User: The target is a STAS domain-containing protein from Acidihalobacter.

Target sequence: MSAFLVRRDADGILHLQGELVARDLPGFLECLAAELQADVMGNITLDLAELDLLDATAVIGLLERLRGLADSGRTVVVRHAPQNLAHSLYRVGALSHPGLQLVEPREEEPYG

Starting minibinder: MSERARRFAEQILEAFFELQEEDPELAETGARLVLAEILESGDPELAERLIARMPPPFRARYGRPAEEILRRLRWRAR

Modelled complex:
């Protein structure tokens, strides 16, 4: 039973969905890699609006995959990144890379 | 914000052995995140607590850099 879904829409945007912990990371990254191999050209646009990274290993693993994609020369646009991922990308200096961009990172969950 | 960052750093330390076993490159990224959180906290007491919690394989590789960061934090706090 999969805790995640990687879905490409009609515009080629990859929607990453689910609640990821360390155990799910290898399968998740394999699914992501398979979708990226199907399109080796140009920009990669990821939409994370429905993705929650529930532990540090899941955050670190996705972070490193994004850095690897940007280091390979592709432009990676990450939309709606959850705050733990966005924060971690900032901390390691990954956002200094011209091939990696955050667009509209998610706000922290509000408290009433 | 520092509360969430502290918990994240603690999670990395707790997971470090398994992370290093599964993927040493991810473990290195995790270690860099812990060191970055120590530096950005601006709080030498937090840094001391995180350093004290470093498991032996983490301390062997990253203990010296962490101690240098702590020294810088203590200097800035003067």
């Amino acid at each position: 039973m999969s805790a995640f879904l990687v879905r490409r829409d009609a515009d080629g945007i990859l929607h990453l969905q689910g609640e990821l912990v360390a155990r799910d990371l290898p399968g998740f990254l394999e699914c992501l890699a398979a979708e990226l191999q199907a399109d080796v050209m140009g920009n990669i646009t990821l939409d994370l609006a429905e993705l929650d990274l529930l532990d540090a290993t899941a955050v670190i693993g996705l972070l490193e995959r994004l850095r690897g994609l940007a280091d390979s020369g592709r432009t990676v646009v990450v939309r709606h990144a959850p705050q733990n991922l966005a924060h971690s990308l900032y901390r390691v200096g990954a956002l200094s890379h011209p091939g990696l961009q955050l667009v509209e990172p998610r706000e922290e969950e509000p408290y009433g | 914000m520092s509360e969430r960052a502290r918990r994240f750093a603690e999670q990395i330390l707790e997971a470090f052995f398994e992370l290093q076993e599964e993927d040493p490159e991810l473990a290195e990224t995790g270690a860099r995140l812990v060191l970055a959180e120590i530096l950005e906290s601006g709080d030498p007491e937090l840094a001391e607590r995180l350093i004290a919690r470093m498991p032996p394989p983490f301390r062997a590789r990253y203990g010296r850099p962490a101690e240098e960061i702590l020294r810088r934090l203590r200097w800035r706090a003067r």

Advisor: Every structure and outcome here is a computed prediction, untested by experiment.

User: What does Leu26Met do to the starting binder?

Advisor: The modelled interface deteriorates, so the start remains the reference. Leu26, on the binder's second helix, rests against the target's Ile60, Gly61 and Glu64. With the more flexible methionine, the binder cannot be placed reliably, leaving the cause unclear.

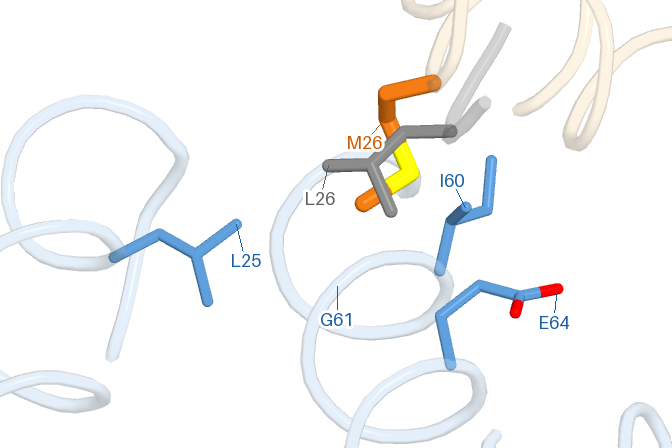
Leu26Met laid onto the earlier pose near target Ile60, Gly61 and Glu64, with the old side chain gray, the new orange and target residues blue. Dashes in these pictures mark polar contacts in a single prediction; the text follows the consensus of the predictions, so the two can differ.

User: And Phe8Leu, on the first helix?

Advisor: Binding becomes less likely, by the model. Phe8 covers the target's Ala56 and Val59, whereas the leucine variant has no dependable pose. The smaller side chain may cover that nonpolar patch less well.

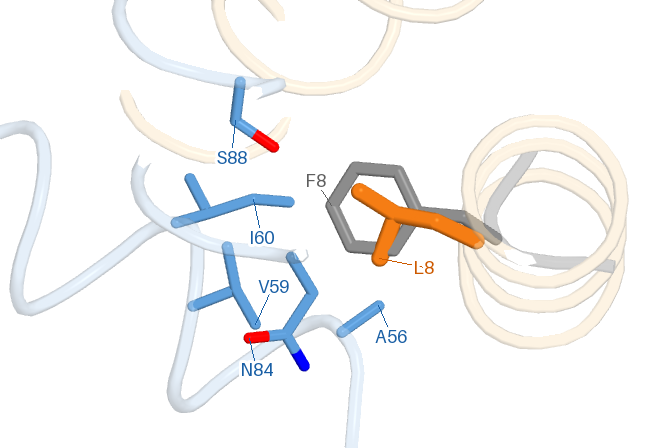
Phe8Leu beside target Ala56, Val59 and Asn84.

User: What about Glu25Lys?

Advisor: The modelled interface improves, and this becomes the reference. Binder Glu25 has no lasting target contact, but lysine lies against the target's Glu64. A positive charge plausibly suits that acidic neighbour, though no salt bridge appears. Binder Leu26 loses Gly61.

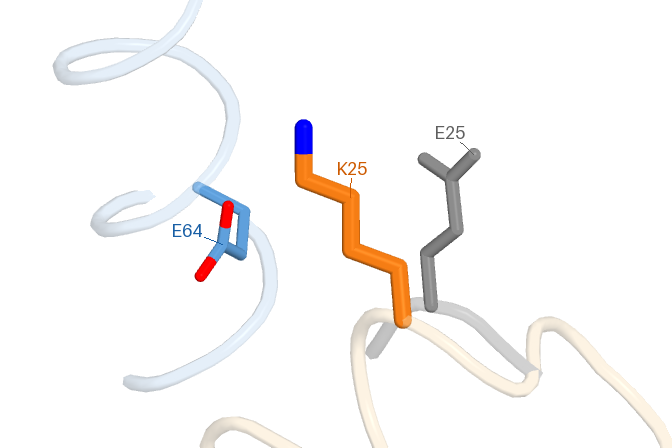
Glu25Lys beside target Glu64.

User: How does Gln11Arg + Arg32His fare?

Advisor: It is far less likely to bind, by the model. Gln11 grazes the target's Asp55 and Ala56; arginine grazes only Ala56. Binder Arg32 sits near the like-charged target Arg67, while histidine just brushes Val92. Removing that repulsion ought to help, so the contacts don't explain the drop.

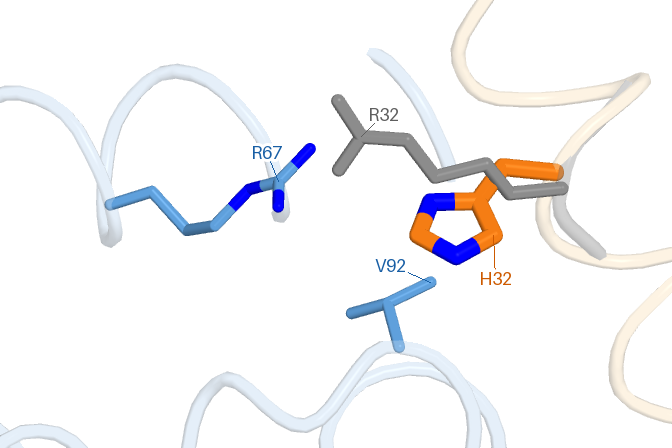
Arg32His with target Arg67 and Val92.

User: And Leu33Phe + Glu40Tyr?

Advisor: The modelled interface deteriorates sharply, and the pose becomes uncertain. Leu33 nestles among the target's Ile60, Ser88 and Val92, where phenylalanine may be too bulky. Glu40 forms a salt bridge with target Arg91, which tyrosine cannot. Either edit could be responsible.

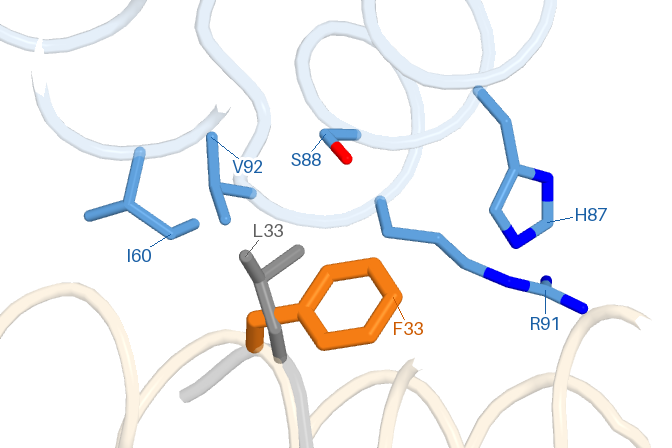
Leu33Phe among target Ile60, Ser88 and Val92.

User: What happens with Lys25Pro + Leu35Ile?

Advisor: The model rates binding much less likely and finds no reliable placement. Proline removes the lysine beside target Glu64 and constrains the backbone, while binder Leu35 has no steady target contact to lose. Their effects can't be separated.

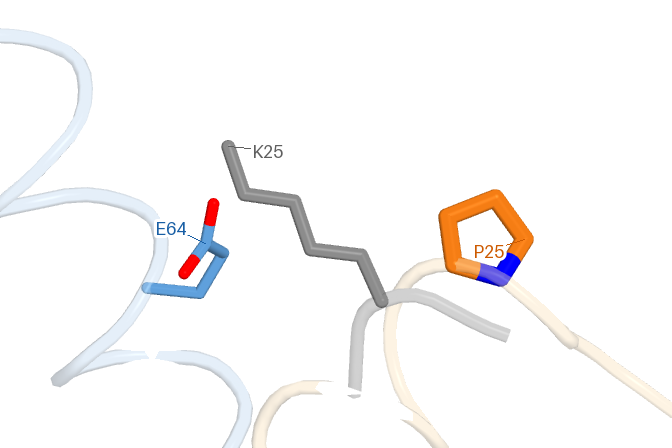
Lys25Pro near target Glu64.

User: What about Leu26Met + Arg32Glu?

Advisor: The modelled interface improves greatly, giving a new reference. Glu32 turns the repulsion with target Arg67 into a salt bridge. Met26 keeps Ile60, gives up Glu64, and reaches the target's Leu25 and Gly61. Binder Phe8 shifts from Ala56 and Val59 to Asn84 and His87, and binder Thr29 loses its hydrogen bond to Glu64. Since Leu26Met alone hurt the starting design, the charge reversal is the likelier cause, but no variant isolates it.

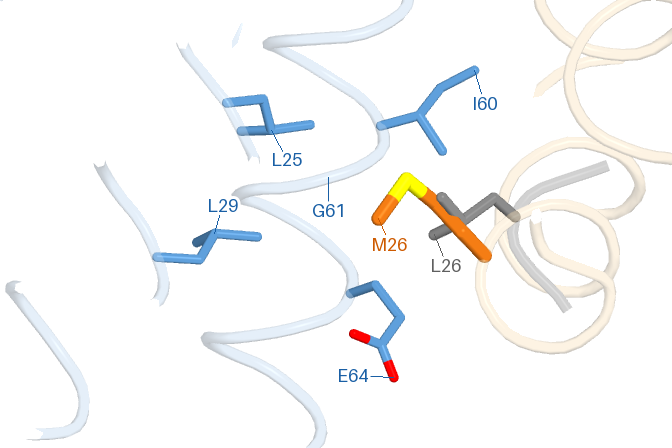
Leu26Met with target Leu25, Ile60, Gly61 and Glu64.

User: And Ile12Val + Glu40His?

Advisor: Binding is less likely, by the model. Ile12, on the first helix, spans the target's Ala56 and Ile60; the shorter valine reaches only Ile60. His40 still lies against target Arg91 but lacks glutamate's salt bridge. Both losses could contribute.

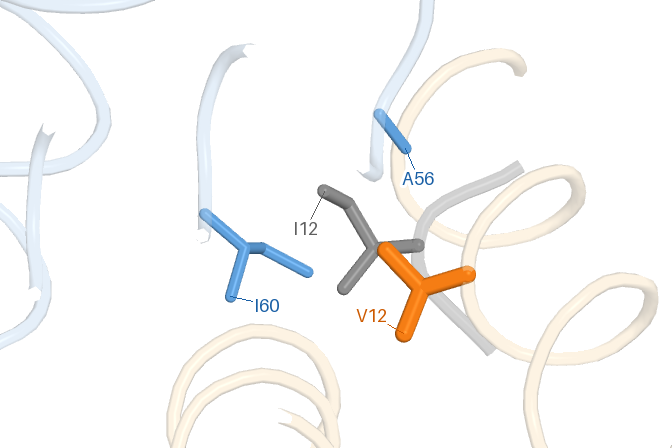
Ile12Val beside target Ala56 and Ile60.

User: What does Gly30Phe + Leu33Gln do?

Advisor: It brings a large deterioration in the modelled interface, with no trustworthy pose. Gly30 only skims target Ile60, and a ring there may crowd the interface. Glutamine puts a polar group where Leu33 meets the target's Ser88, Arg91 and Val92. Neither explanation is tested alone.

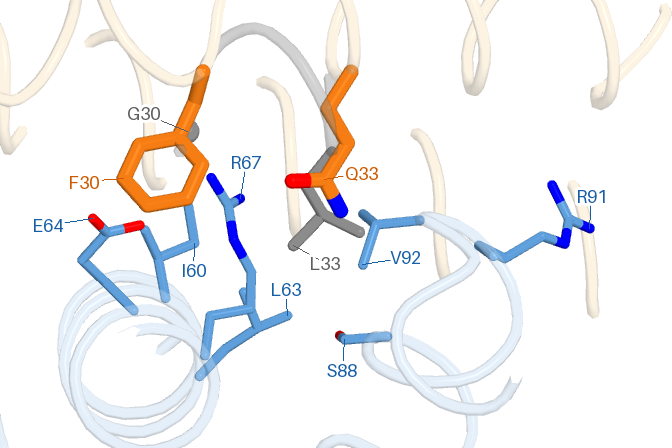
Gly30Phe + Leu33Gln near target Ile60, Ser88, Arg91 and Val92.

User: How about Arg4Gln + Glu37Arg?

Advisor: The modelled interface deteriorates. Arg4 lies against the target's loop residue Tyr111, a contact glutamine doesn't hold. Glu37 hydrogen-bonds to target His87, whereas Arg37 forms a salt bridge with Glu64 in a different binding pose. A new salt bridge, then, need not mean a better design.

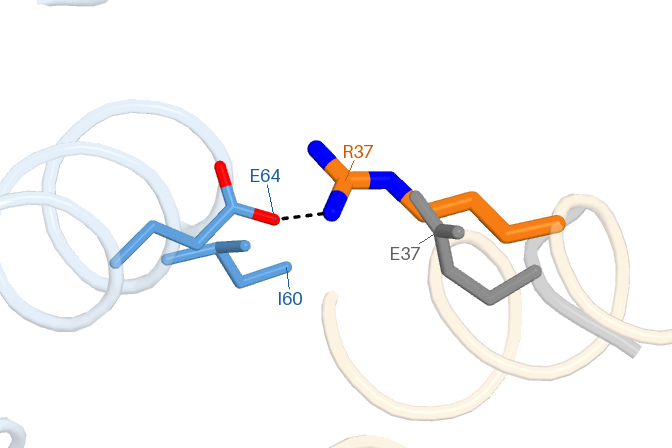
Glu37Arg, with the old binder laid onto the new pose, near target Ile60 and Glu64.

User: And Glu37Val + Leu39Arg?

Advisor: This variant is more likely to bind, by the model, and becomes the reference. Val37 gives up the hydrogen bond to target His87 and only brushes Arg91. Binder position 39 has no steady contact either way. Binder Phe8 returns to Ala56 and Val59, and Gln11 hydrogen-bonds to the backbone of target Ala56. The gain may be indirect and can't be assigned to either edit.

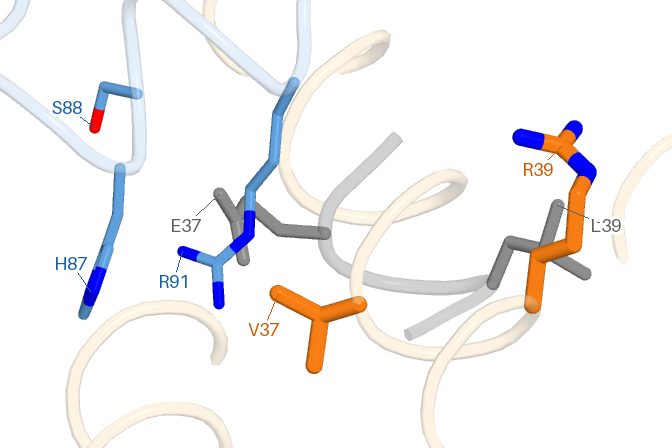
Glu37Val + Leu39Arg with target His87, Ser88 and Arg91.

User: What about Val34Ala?

Advisor: The modelled interface improves, so the reference takes this edit too. Neither side chain has a lasting target contact, but the first helix's contacts change. Ile12 and Ala15 gain target Ala56, Phe8 moves to Asn84, and Gln11 loses its hydrogen bond. Alanine favors helices and may let the binder settle differently.

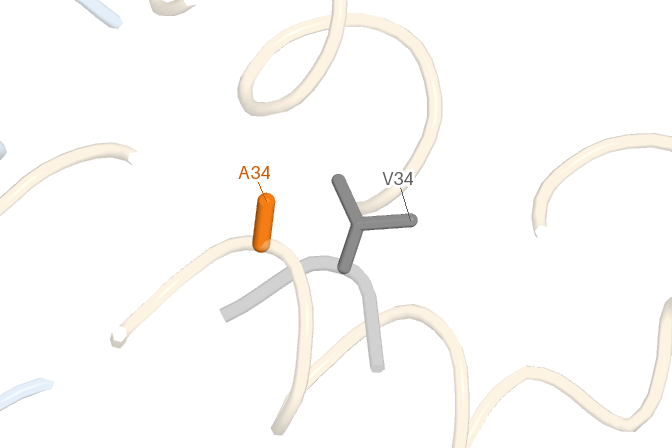
Val34Ala, with no target residue close enough to draw.

User: And Ala5Asp + Lys25Pro?

Advisor: By the model, binding is far less likely, and the placement is unreliable. Ala5 has no steady target contact, and Lys25 now only grazes target Glu64, so lost contacts explain little. Aspartate and proline are both poor helix formers, which may matter.

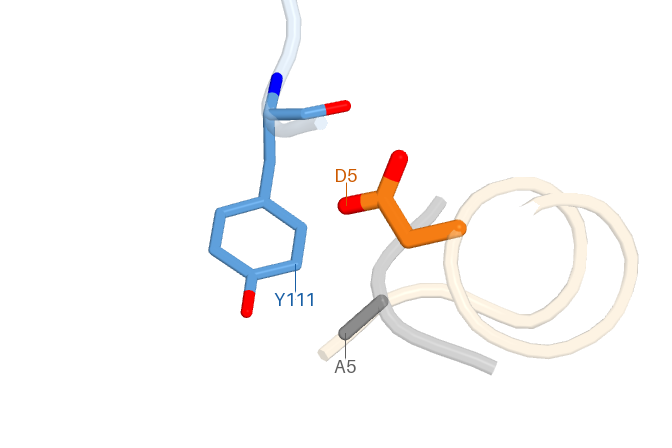
Ala5Asp laid onto the earlier pose, near target Tyr111.

User: What does Phe17Leu do?

Advisor: The modelled interface deteriorates. Neither residue holds a target contact, yet binder Ile12 loses both Ala56 and Ile60, while Phe8 swings back to Ala56 and Val59. Phe17 may help position the first helix from within the binder.

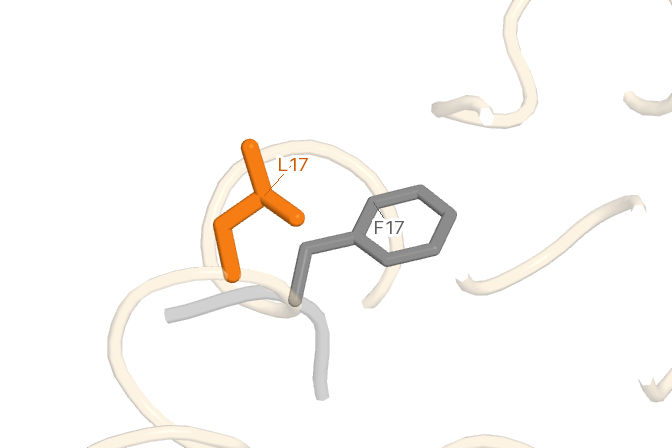
Phe17Leu, with no target residue within drawing range.

User: And its neighbour, Phe16Trp?

Advisor: The model finds binding less likely. Phe16 lightly touches target Ile60, and tryptophan doesn't maintain even that. So small a loss says little; the larger ring may fit poorly within the binder.

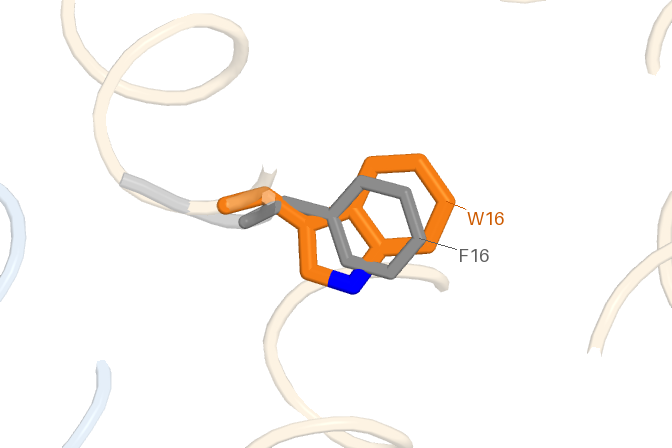
Phe16Trp, with no target residue near enough to show.

User: How does Lys25Pro + Thr29Leu fare?

Advisor: The modelled interface deteriorates. Pro25 grazes target Glu64 much as lysine does, and a pose survives, so proline alone doesn't always abolish it. Binder Thr29 contacts the target's Ile60, Leu63 and Glu64; leucine trades Ile60 for Val92, while binder Met26 picks up Ile60. These contacts don't single out either edit.

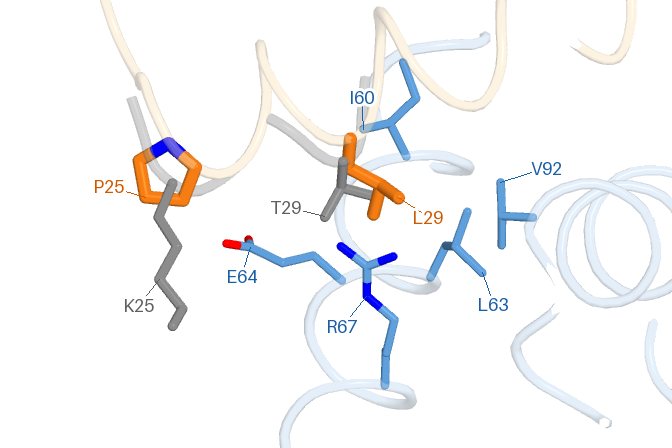
Lys25Pro + Thr29Leu with target Ile60, Leu63, Glu64 and Val92.

User: And Leu33Thr + Ala36Gln?

Advisor: Binding is much less likely, by the model, with no dependable pose. Threonine is shorter and more polar than Leu33, which meets the target's Ser88 and Val92. Ala36 sits against target Arg91, where glutamine may not fit. Either could account for the result.

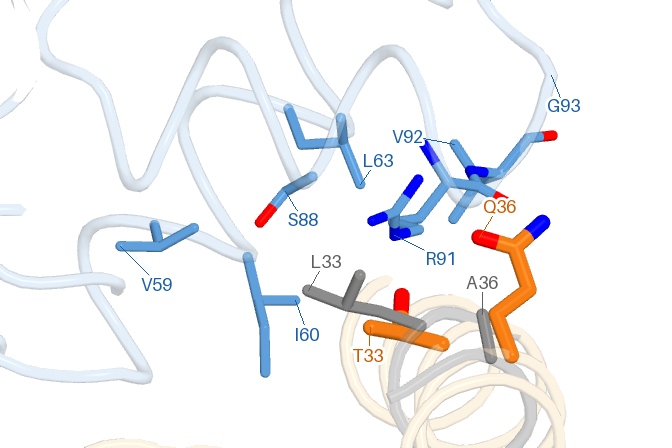
Leu33Thr + Ala36Gln laid onto the earlier pose, near target Ser88, Arg91 and Val92.

User: Which design is best overall?

Advisor: The reference carrying Glu25Lys + Leu26Met + Arg32Glu + Val34Ala + Glu37Val + Leu39Arg. Its modelled interface is confident and greatly improved over the start.

Final sequence: MSERARRFAEQILEAFFELQEEDPKMAETGAELALAVIRESGDPELAERLIARMPPPFRARYGRPAEEILRRLRWRAR

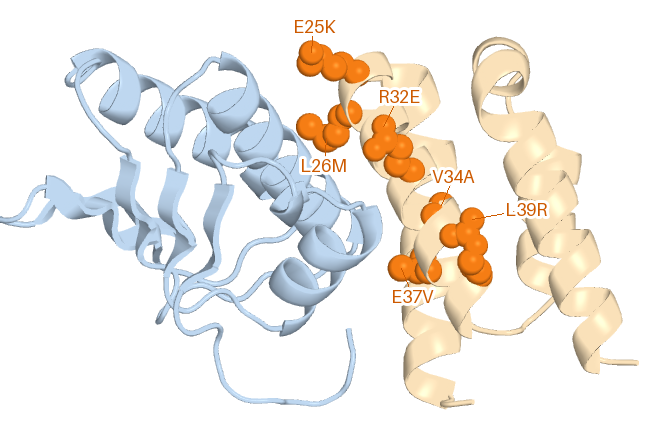
The final complex, with the target pale blue, the binder pale orange and side chains that differ from the start as orange spheres.

User: What does this target want from a binder?

Advisor: The predictions favor nonpolar cover for the target's helical surface around Ala56 and Ile60, supplied by binder Ile12, Ala15 and Leu19. Nearby, they prefer phenylalanine to leucine at binder position 8, and Arg4 reaches target Tyr111. On the second helix, Met26 meets the target's Leu25 and Gly61, the compact Thr29 meets Ile60, Leu63 and Glu64, and Leu33 meets Ser88 and Val92.

They also favor complementary charges: binder Glu32 for target Arg67, Glu40 alongside a small Ala36 for target Arg91, and lysine over glutamate at binder position 25, near target Glu64. Away from steady contacts, they favor Ala34 and keeping Phe16 and Phe17.

The predictions argue against bulky or polar replacements for Leu33, proline at position 25 and giving up Glu40's charge, although each of those was tried only together with another edit.